# Mutations in a 63-residue minibinder against a GrpB-like protein from Rhizobium esperanzae

## The target surface and the starting design

The binder covered a mixed surface on its target, a GrpB-like predicted nucleotidyltransferase of the UPF0157 family from *Rhizobium esperanzae*. Greasy and aromatic side chains lay beside a polar loop, a basic helix and a small acidic patch. Structures and outcomes alike were computed, not measured: every effect on binding was inferred from how a structure prediction model rated the interface, and whether any design really binds is unknown.

Target sequence: MDSVFRIVSHDCDEFRRERERLFIEVRNVTPVGLLLEVGSTAVPGLIGKEDIDFALIVPADQFVVARADLDKSFQRDGQQLSNFQYQGYVLPSKFDAAVQLTIRGSKFDTFQNFVSKMRRSPSLRRAYNKLKLEWDGKPMDEYRVAKRKFIEDVL

Starting design: MVFDNFKFKSKEDQLLFKNYVEEKELTKEQYDRADKIARENGYKDAEEMSDAFIKLELYDLIK

Predicted structure:
């Protein structure tokens, strides 16, 4: 029936090395755009599922080239929205890993903004961690509803 | 995708709206139908509903 939200803690060295490896792998596949680690693992002190997430942020005139580059090496995530401003990809790894290709300044260019706000605010970091602790071990779909409300207030 | 946060009368309507959001080529009749779907969901037009859909999709992707 329902997946469950779980807070996860990975072996720090193995997880760090894999994040570094994947960053280099994506950079080797495409030279365009700004590649950033995003999500809770990009913010010191945040807890969570410890997925590996990158955003590749490109000017509009580089989207098609970047998408073509990523298509050569990675599989598009078929469970996500796909259009001419956004494309998600699965990165092969023992950890859950992804890269989100977005156009700079578009409505899809939101991942870096969230990371930046979390890095600047201890109170937001504490609130997000408290939310995650409250939902640890509970249904994922209900966690997502609570998470949407939190993120909407932050952004 | 966040389709469960919205109301569709049929799977055909859901697919039509998905195609709208994904910027597929649509006929005038299909654009008119997408606007009707949006109004049935309390939005002004398909563009407003599409913006709401995309926002929820992105929130789910933020880890």
């Amino acid at each position: 029936m329902d997946s469950v939200f779980r807070i996860v803690s990975h072996d720090c060295d193995e997880f760090r090395r894999e994040r570094e490896r994947l960053f280099i792998e994506v950079r080797n596949v495409t030279p365009v755009g700004l590649l950033l680690e995003v999500g809770s693992t990009a913010v010191p002190g945040l807890i969570g599922k410890e997925d590996i997430d990158f955003a590749l942020i490109v000017p509009a005139d580089q989207f098609v080239v970047a998408r073509a580059d990523l298509d050569k090496s990675f599989q598009r995530d078929g469970q996500q929205l796909s259009n001419f401003q956004y494309q998600g990809y699965v990165l092969p790894s023992k950890f859950d890993a992804a890269v989100q290709l977005t156009i700079r300044g578009s409505k899809f260019d939101t991942f870096q903004n969230f990371v930046s706000k979390m890095r600047r605010s201890p109170s937001l970091r504490r609130a997000y961690n408290k939310l995650k602790l409250e939902w640890d071990g509970k249904p994922m779909d209900e966690y997502r509803v609570a998470k949407r409300k939190f993120i909407e207030d932050v952004l | 995708m966040v389709f469960d946060n919205f109301k569709f009368k049929s799977k055909e309507d859901q697919l039509l709206f998905k195609n709208y959001v994904e910027e597929k080529e649509l006929t005038k009749e299909q654009y008119d139908r997408a606007d009707k779907i949006a109004r049935e969901n309390g939005y002004k037009d398909a563009e407003e509903m599409s913006d709401a859909f995309i926002k929820l999709e992105l929130y789910d992707l933020i880890k």

In the starting model, the binder's last helix did most of the work. Its Ile54, Leu58 and Leu61 faced target residues including Gln80, Tyr86, Lys107, Phe108, Thr110 and Phe111. Leu56, Tyr59 and Asp60 met the target helix carrying Arg144, Lys147, Arg148, Ile151 and Glu152. The binder's C-terminal Lys63 paired with target Asp51 and Asp53, while its Met1 and the turn around Val21, Glu22 and Glu23 lined the target loop from Gln80 to Phe84. This design was the first baseline; each mutant below was compared with the baseline of its moment.

## I54H

The I54H mutation was expected to hurt binding badly, and the baseline was kept. Ile54 had rested against target Lys107 and Phe108; with His54 the model could not place the binder with confidence. A likely reason is that the more polar histidine suited this partly greasy contact less well.

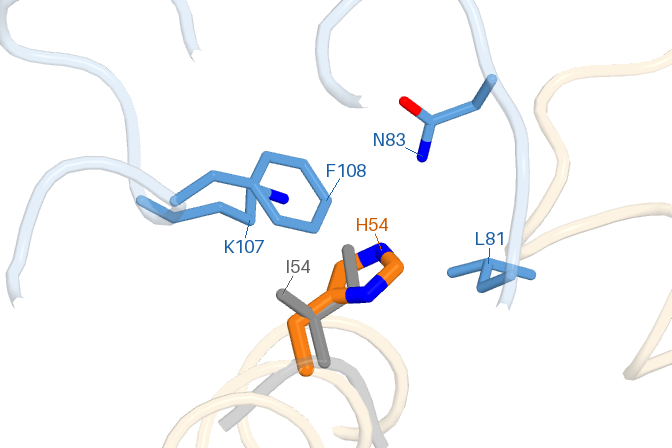
Close-up of I54H, with the old side chain in gray, the new one in orange and target residues Leu81, Asn83, Lys107 and Phe108 in blue. In every panel, a dashed line is a polar contact in that particular model; the description keeps to bonds found in a majority of the models.

## Y59R + K63H

For the Y59R + K63H mutant, computed binding fell sharply, so neither mutation was carried forward. Tyr59 had packed against target Arg148, Ile151 and Glu152, and Lys63 had formed salt bridges with target Asp51 and Asp53. No reliable placement remained. Arg59 would have put positive charge near Arg148, which may have contributed, but the two mutations were not separated.

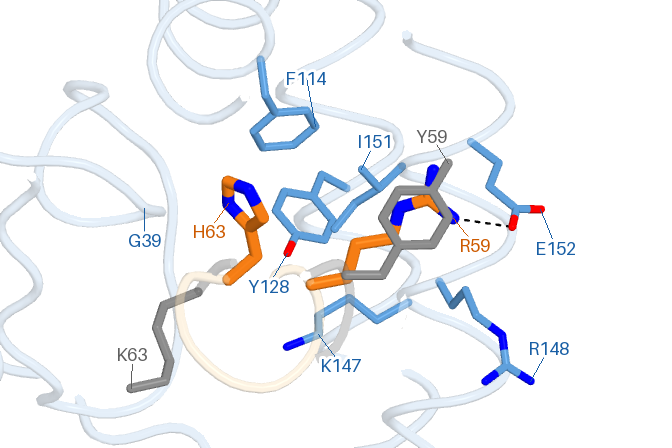
Close-up of Y59R and K63H with target residues Gly39, Phe114, Tyr128, Lys147, Arg148, Ile151 and Glu152.

## M1Y

Computed binding went down with M1Y, and the baseline stood. Met1 had packed on target Gln80 and Leu81, whereas Tyr1 only grazed Arg148. The binder's Glu57 gained a hydrogen bond to the backbone of Leu81, which did not offset the decline. Loss of the greasy methionine contact with Leu81 probably mattered.

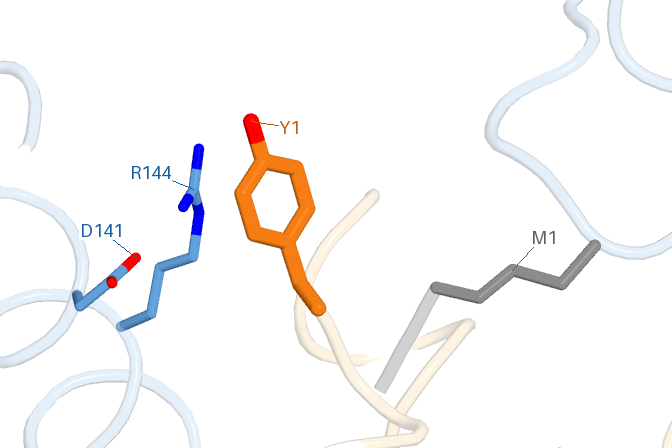
Close-up of M1Y, with the old binder laid onto the new pose and target residues Asp141 and Arg144 drawn.

## L61K

The L61K mutation left computed binding essentially level, and Leu61 was retained. Leucine had touched target Gln80, Tyr86 and Phe111; Lys61 kept only Gln80. Elsewhere, the binder's Val2 and Asn5 moved onto Arg148 and Glu22 onto Leu81, while Glu23 left Asn83 and Phe84. These exchanges may have balanced out.

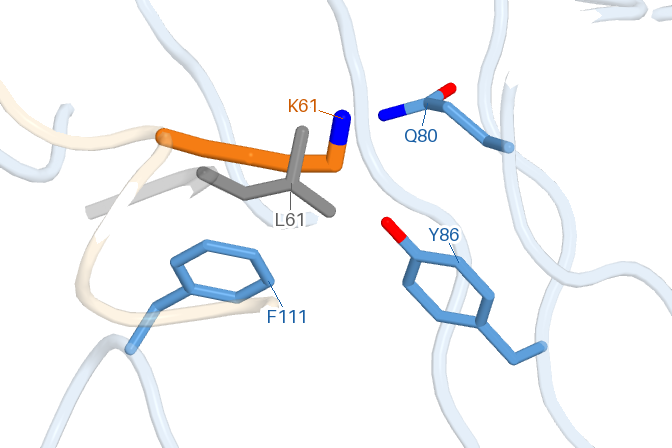
Close-up of L61K with target residues Gln80, Tyr86 and Phe111.

## V21S + E47D

The V21S + E47D pair was expected to hurt, and the baseline did not change. The backbone of residue 21 held its hydrogen bond to target Asn83 with either side chain. Glu47 had only brushed Lys107, and the shorter Asp47 had no steady contact, perhaps for want of reach. Since the mutations came together, the drop cannot be assigned to either.

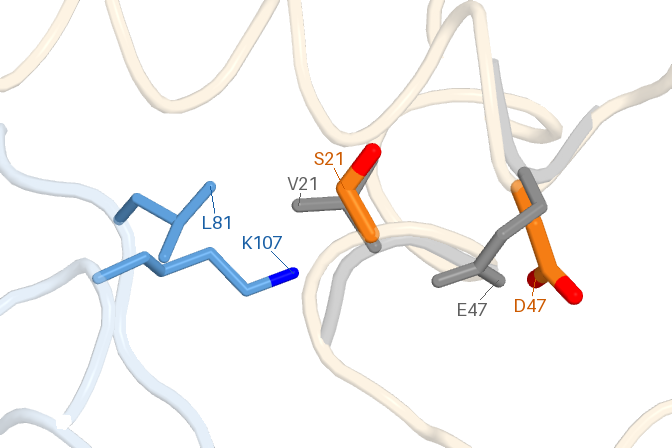
Close-up of V21S and E47D with target residues Leu81 and Lys107.

## E23Q

Computed binding went up with E23Q, which became part of the new baseline. Glu23 had packed on target Asn83 and Phe84. Gln23 kept both contacts and added side-chain hydrogen bonds to the backbone of Phe84 and to Gln85. A neutral amide probably suited this polar, uncharged stretch better than a carboxylate.

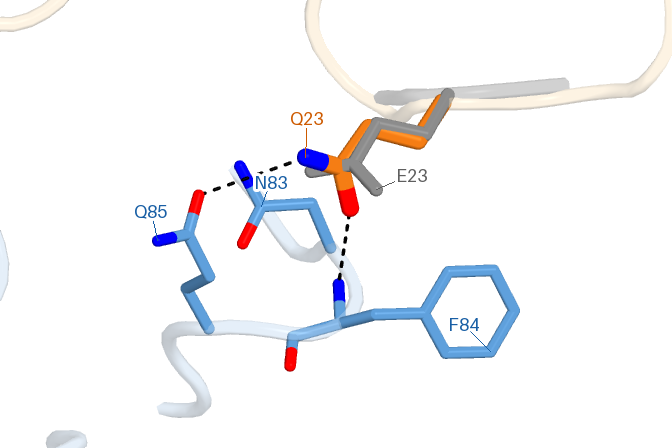
Close-up of E23Q with target residues Asn83, Phe84 and Gln85.

## L58N

The L58N mutant lost a great deal of computed binding and was set aside. Leu58 had packed on target Phe108, Thr110 and Phe111. Asn58 kept Phe108 and gained a hydrogen bond to the backbone of Lys107, but gave up the other two. The new polar contact apparently did not repay the lost greasy one.

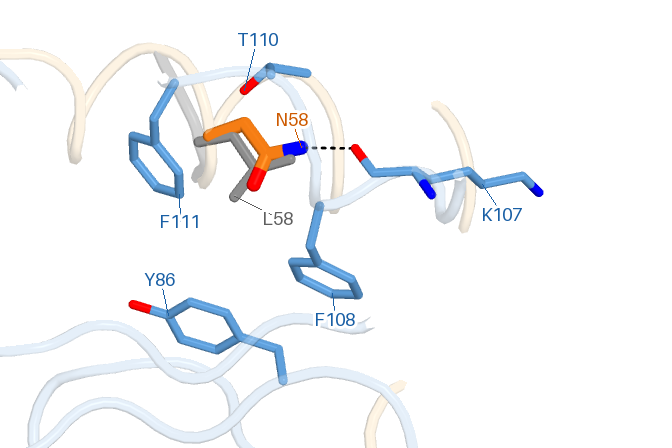
Close-up of L58N with target residues Tyr86, Lys107, Phe108, Thr110 and Phe111.

## D60A

Removing the acid through D60A was expected to hurt binding, and Asp60 stayed in the baseline. The backbone hydrogen bond to target Lys147 survived in the mutant, but the salt bridge with Arg148 vanished. That lost charge pairing is the simplest explanation, although the binder's Lys63 also dropped a backbone hydrogen bond with Ser40.

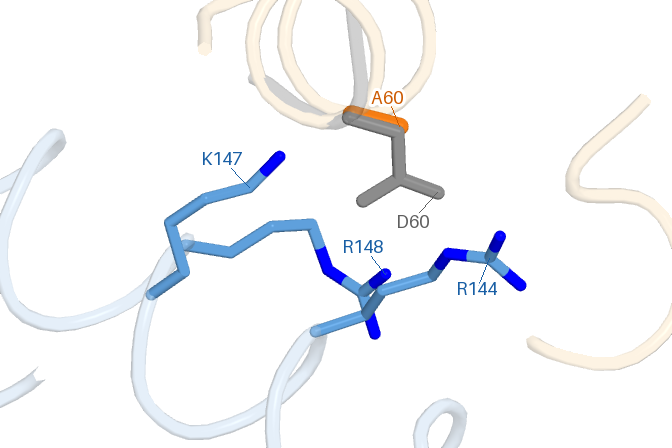
Close-up of D60A with target residues Arg144, Lys147 and Arg148.

## L56V + L58S

With L56V + L58S, computed binding dropped steeply; both leucines were kept. Val56 actually sat more firmly on target Arg148 than Leu56 had. Ser58, by contrast, merely skimmed Lys107, Phe108 and Thr110 and no longer met Phe111. The small, polar serine may have left the greasy patch poorly filled, though the pair does not isolate its effect.

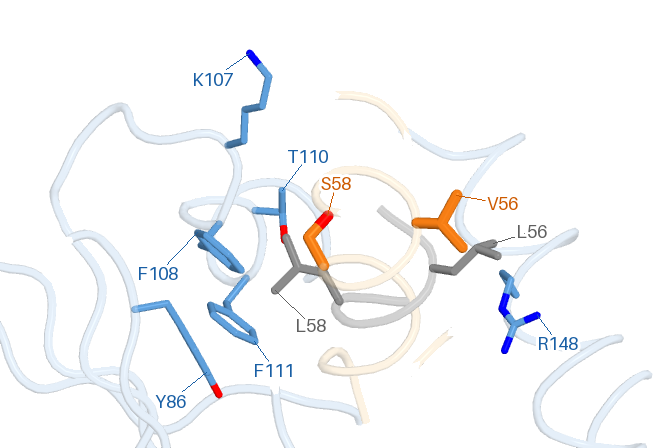
Close-up of L56V and L58S with target residues Tyr86, Lys107, Phe108, Thr110, Phe111 and Arg148.

## E22R

The E22R mutation brought a large fall in computed binding, and the baseline was unaltered. Glu22 had packed on target Ser82 and made a side-chain hydrogen bond to its backbone. Arg22 only skirted Ser82 and Asn83, and the binder's Met1 lost Gln80 and Leu81. The longer, oppositely charged side chain seems to have been a poor replacement here.

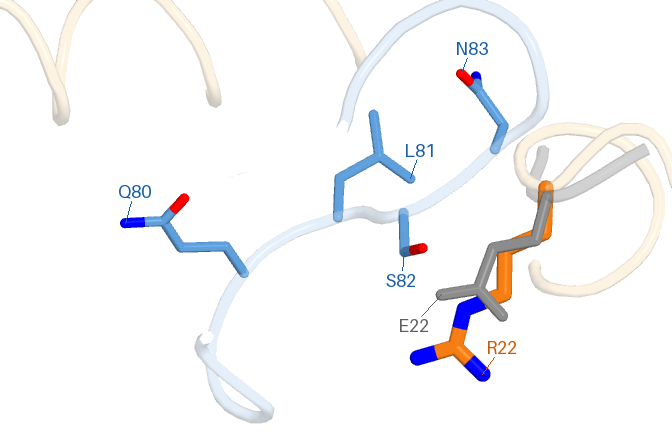
Close-up of E22R with target residues Gln80, Leu81, Ser82 and Asn83.

## L56Y + L61F

The L56Y + L61F mutant was expected to hurt binding severely, and it was not adopted. Tyr56 gained packing and a hydrogen bond with target Glu152, while Phe61 still packed on Gln80 and Phe111, as Leu61 had. The listed contacts therefore do not explain the decline, nor do they show which mutation caused it.

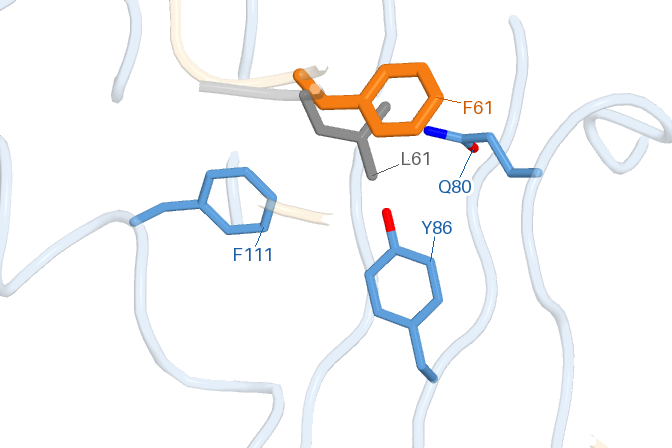
Close-up of L61F with target residues Gln80, Tyr86 and Phe111.

## E57R

Computed binding went down heavily with E57R, leaving Glu57 in place. Glu57 had packed on target Leu81. Arg57 kept that contact and added hydrogen bonds to Gln80 and to the backbone of Gln79, so its own contacts looked richer. Met1 of the binder lost Gln80 and Leu81, and Glu22 lost its hydrogen bond to Ser82, but the size of the fall remains unexplained.

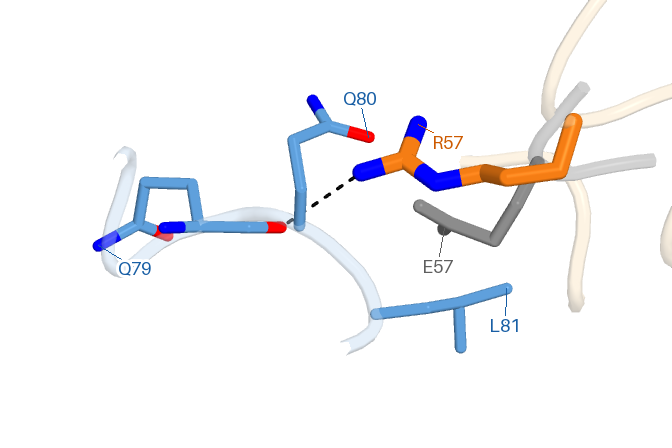
Close-up of E57R with target residues Gln79, Gln80 and Leu81.

## E22D

The E22D mutation was expected to hurt, and Glu22 was kept. Asp22 preserved the charge, yet it barely met target Ser82 and Asn83 and lost the hydrogen bond to the Ser82 backbone. Its shorter side chain may not have reached as well. The binder's Met1 and Asn5 also lost target contacts.

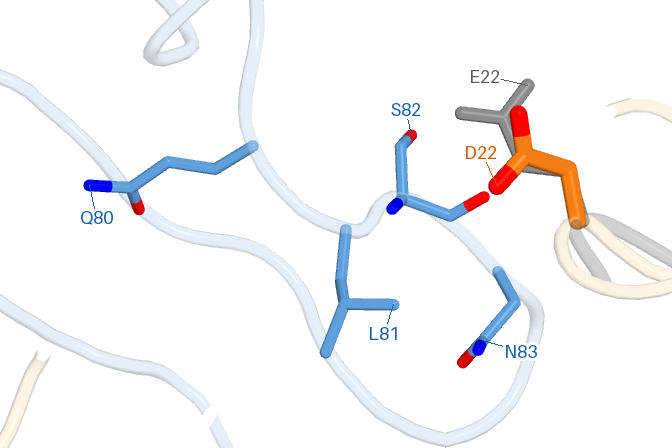
Close-up of E22D with target residues Gln80, Leu81, Ser82 and Asn83.

## E57F

For E57F, computed binding rose, and Phe57 entered the baseline. Where Glu57 had packed only on target Leu81, Phe57 spread over Gln80, Leu81, Tyr86 and Phe108. A large aromatic side chain plausibly suited this largely greasy setting better than a charged one. The gain came even though the binder's Met1 lost its contacts with Gln80 and Leu81.

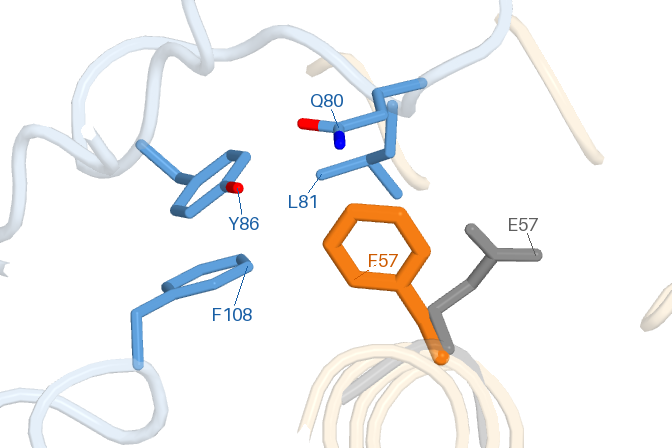
Close-up of E57F with target residues Gln80, Leu81, Tyr86 and Phe108.

## N5P + L58V

The N5P + L58V mutant improved computed binding again, and both mutations were carried forward. Pro5 gave up a hydrogen bond to target Arg148 and barely met that residue. Val58 kept the contacts of Leu58 with Phe108, Thr110 and Phe111. The binder's Met1 regained Leu81 and paired backbone to backbone with Gln79, while Val2 reached Arg144. These new contacts near the N-terminus may have helped; the share of each mutation is unknown.

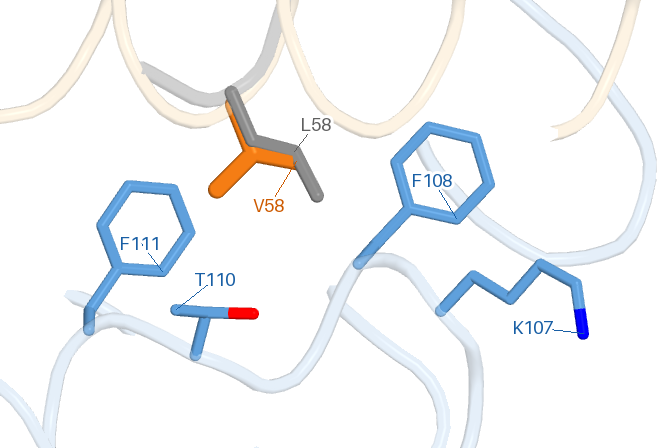
Close-up of L58V with target residues Lys107, Phe108, Thr110 and Phe111.

## E22R + V58F

Computed binding collapsed with E22R + V58F, and the baseline was retained. Arg22 again lost the hydrogen bond to the target's Ser82 backbone. Phe58 kept Phe108 and Phe111 and added Tyr86, but lost Thr110. Because E22R alone had already been strongly unfavorable in an earlier baseline, it may account for much of the fall; the effect of Phe58 stays unresolved.

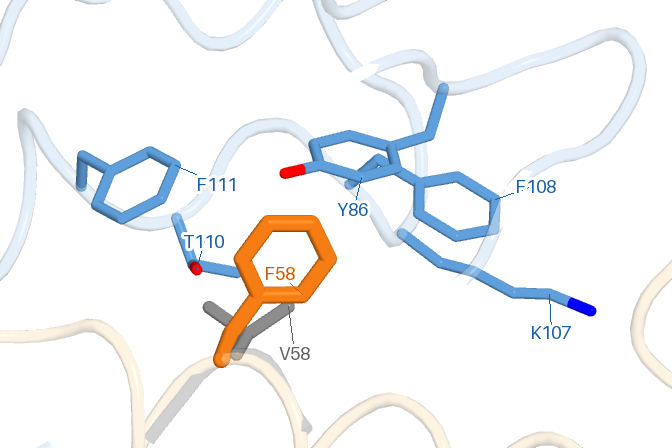
Close-up of V58F with target residues Tyr86, Lys107, Phe108, Thr110 and Phe111.

## L56Y

Alone, L56Y was expected to hurt binding greatly, and Leu56 remained. Tyr56 still packed on target Arg148, as leucine had. The losses lay elsewhere: the binder's Met1 left Gln79 and Leu81, and Val2 left Arg144. Tyrosine's greater bulk may have disturbed the fit, but the local contact does not show this directly.

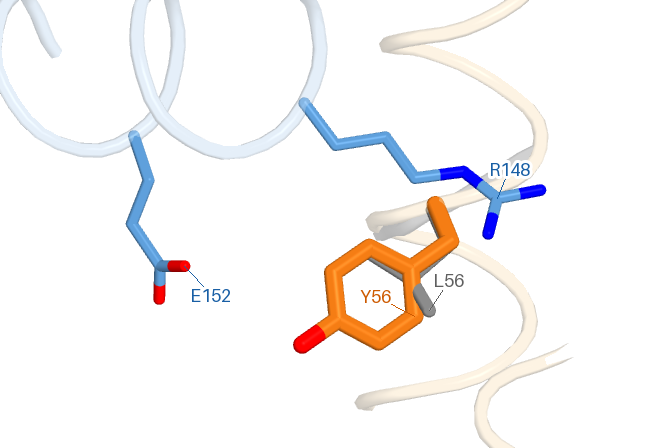
Close-up of L56Y with target residues Arg148 and Glu152.

## D51K

The D51K mutation sharply lowered computed binding and was not kept. Asp51 had packed on target Lys107, and Lys51 did so too, but now with like charges together. That repulsion is a probable cause. The binder's N-terminal contacts with Gln79 and Arg144 were also lost, despite a new salt bridge from Glu47 to Lys107.

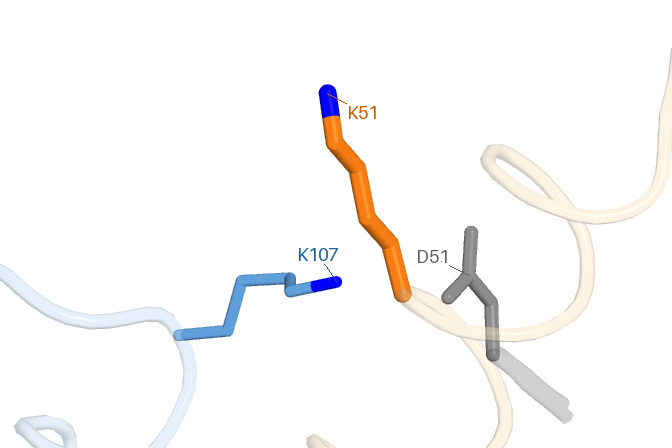
Close-up of D51K with target residue Lys107.

## The final design

The best design overall was the baseline carrying N5P, E23Q, E57F and L58V. Its computed binding was far better than that of the starting design, and its interface was predicted with confidence.

Final design: MVFDPFKFKSKEDQLLFKNYVEQKELTKEQYDRADKIARENGYKDAEEMSDAFIKLFVYDLIK

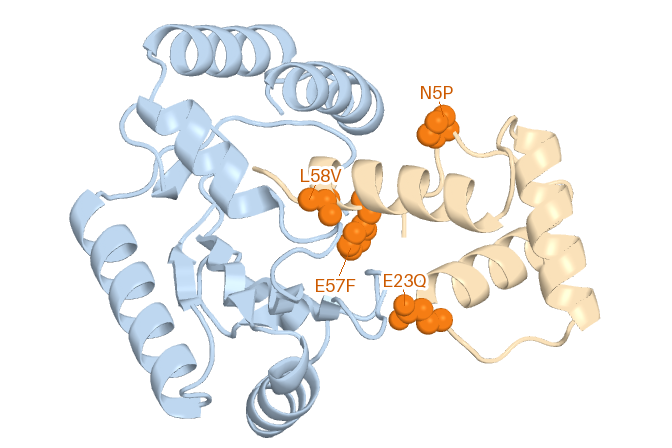
The whole final complex, with the target in pale blue, the binder in pale orange and the side chains that differ from the start as orange spheres.

## What this target wants from a binder

The predictions favored a greasy centre on the binder's last helix. Position 57 did best with Phe, against target Leu81, Tyr86 and Phe108. Position 58 favored Leu or Val; Asn was harmful, Ser fared badly in a pair, and Phe was never tested alone. Ile was preferred to His at 54, and Leu to Tyr at 56. Position 61 tolerated Lys.

Around that centre, charge and reach mattered. Acids at 51 and 60 suited target Lys107 and Arg148, and replacing them was unfavorable. Glu22 outperformed both Asp and Arg beside Ser82, while Gln23 suited the neighboring polar loop. Met1 was preferred to Tyr. Tyr59 and Lys63 were best left in place, although they were only changed together. Pro5 was favorable only alongside Val58, and the V21S + E47D pair leaves both of those positions open.

The predictions advise against placing positive charge near Lys107, or trading greasy packing at position 58 for a polar contact. They also caution that an added hydrogen bond, as with Arg57, need not improve the computed result.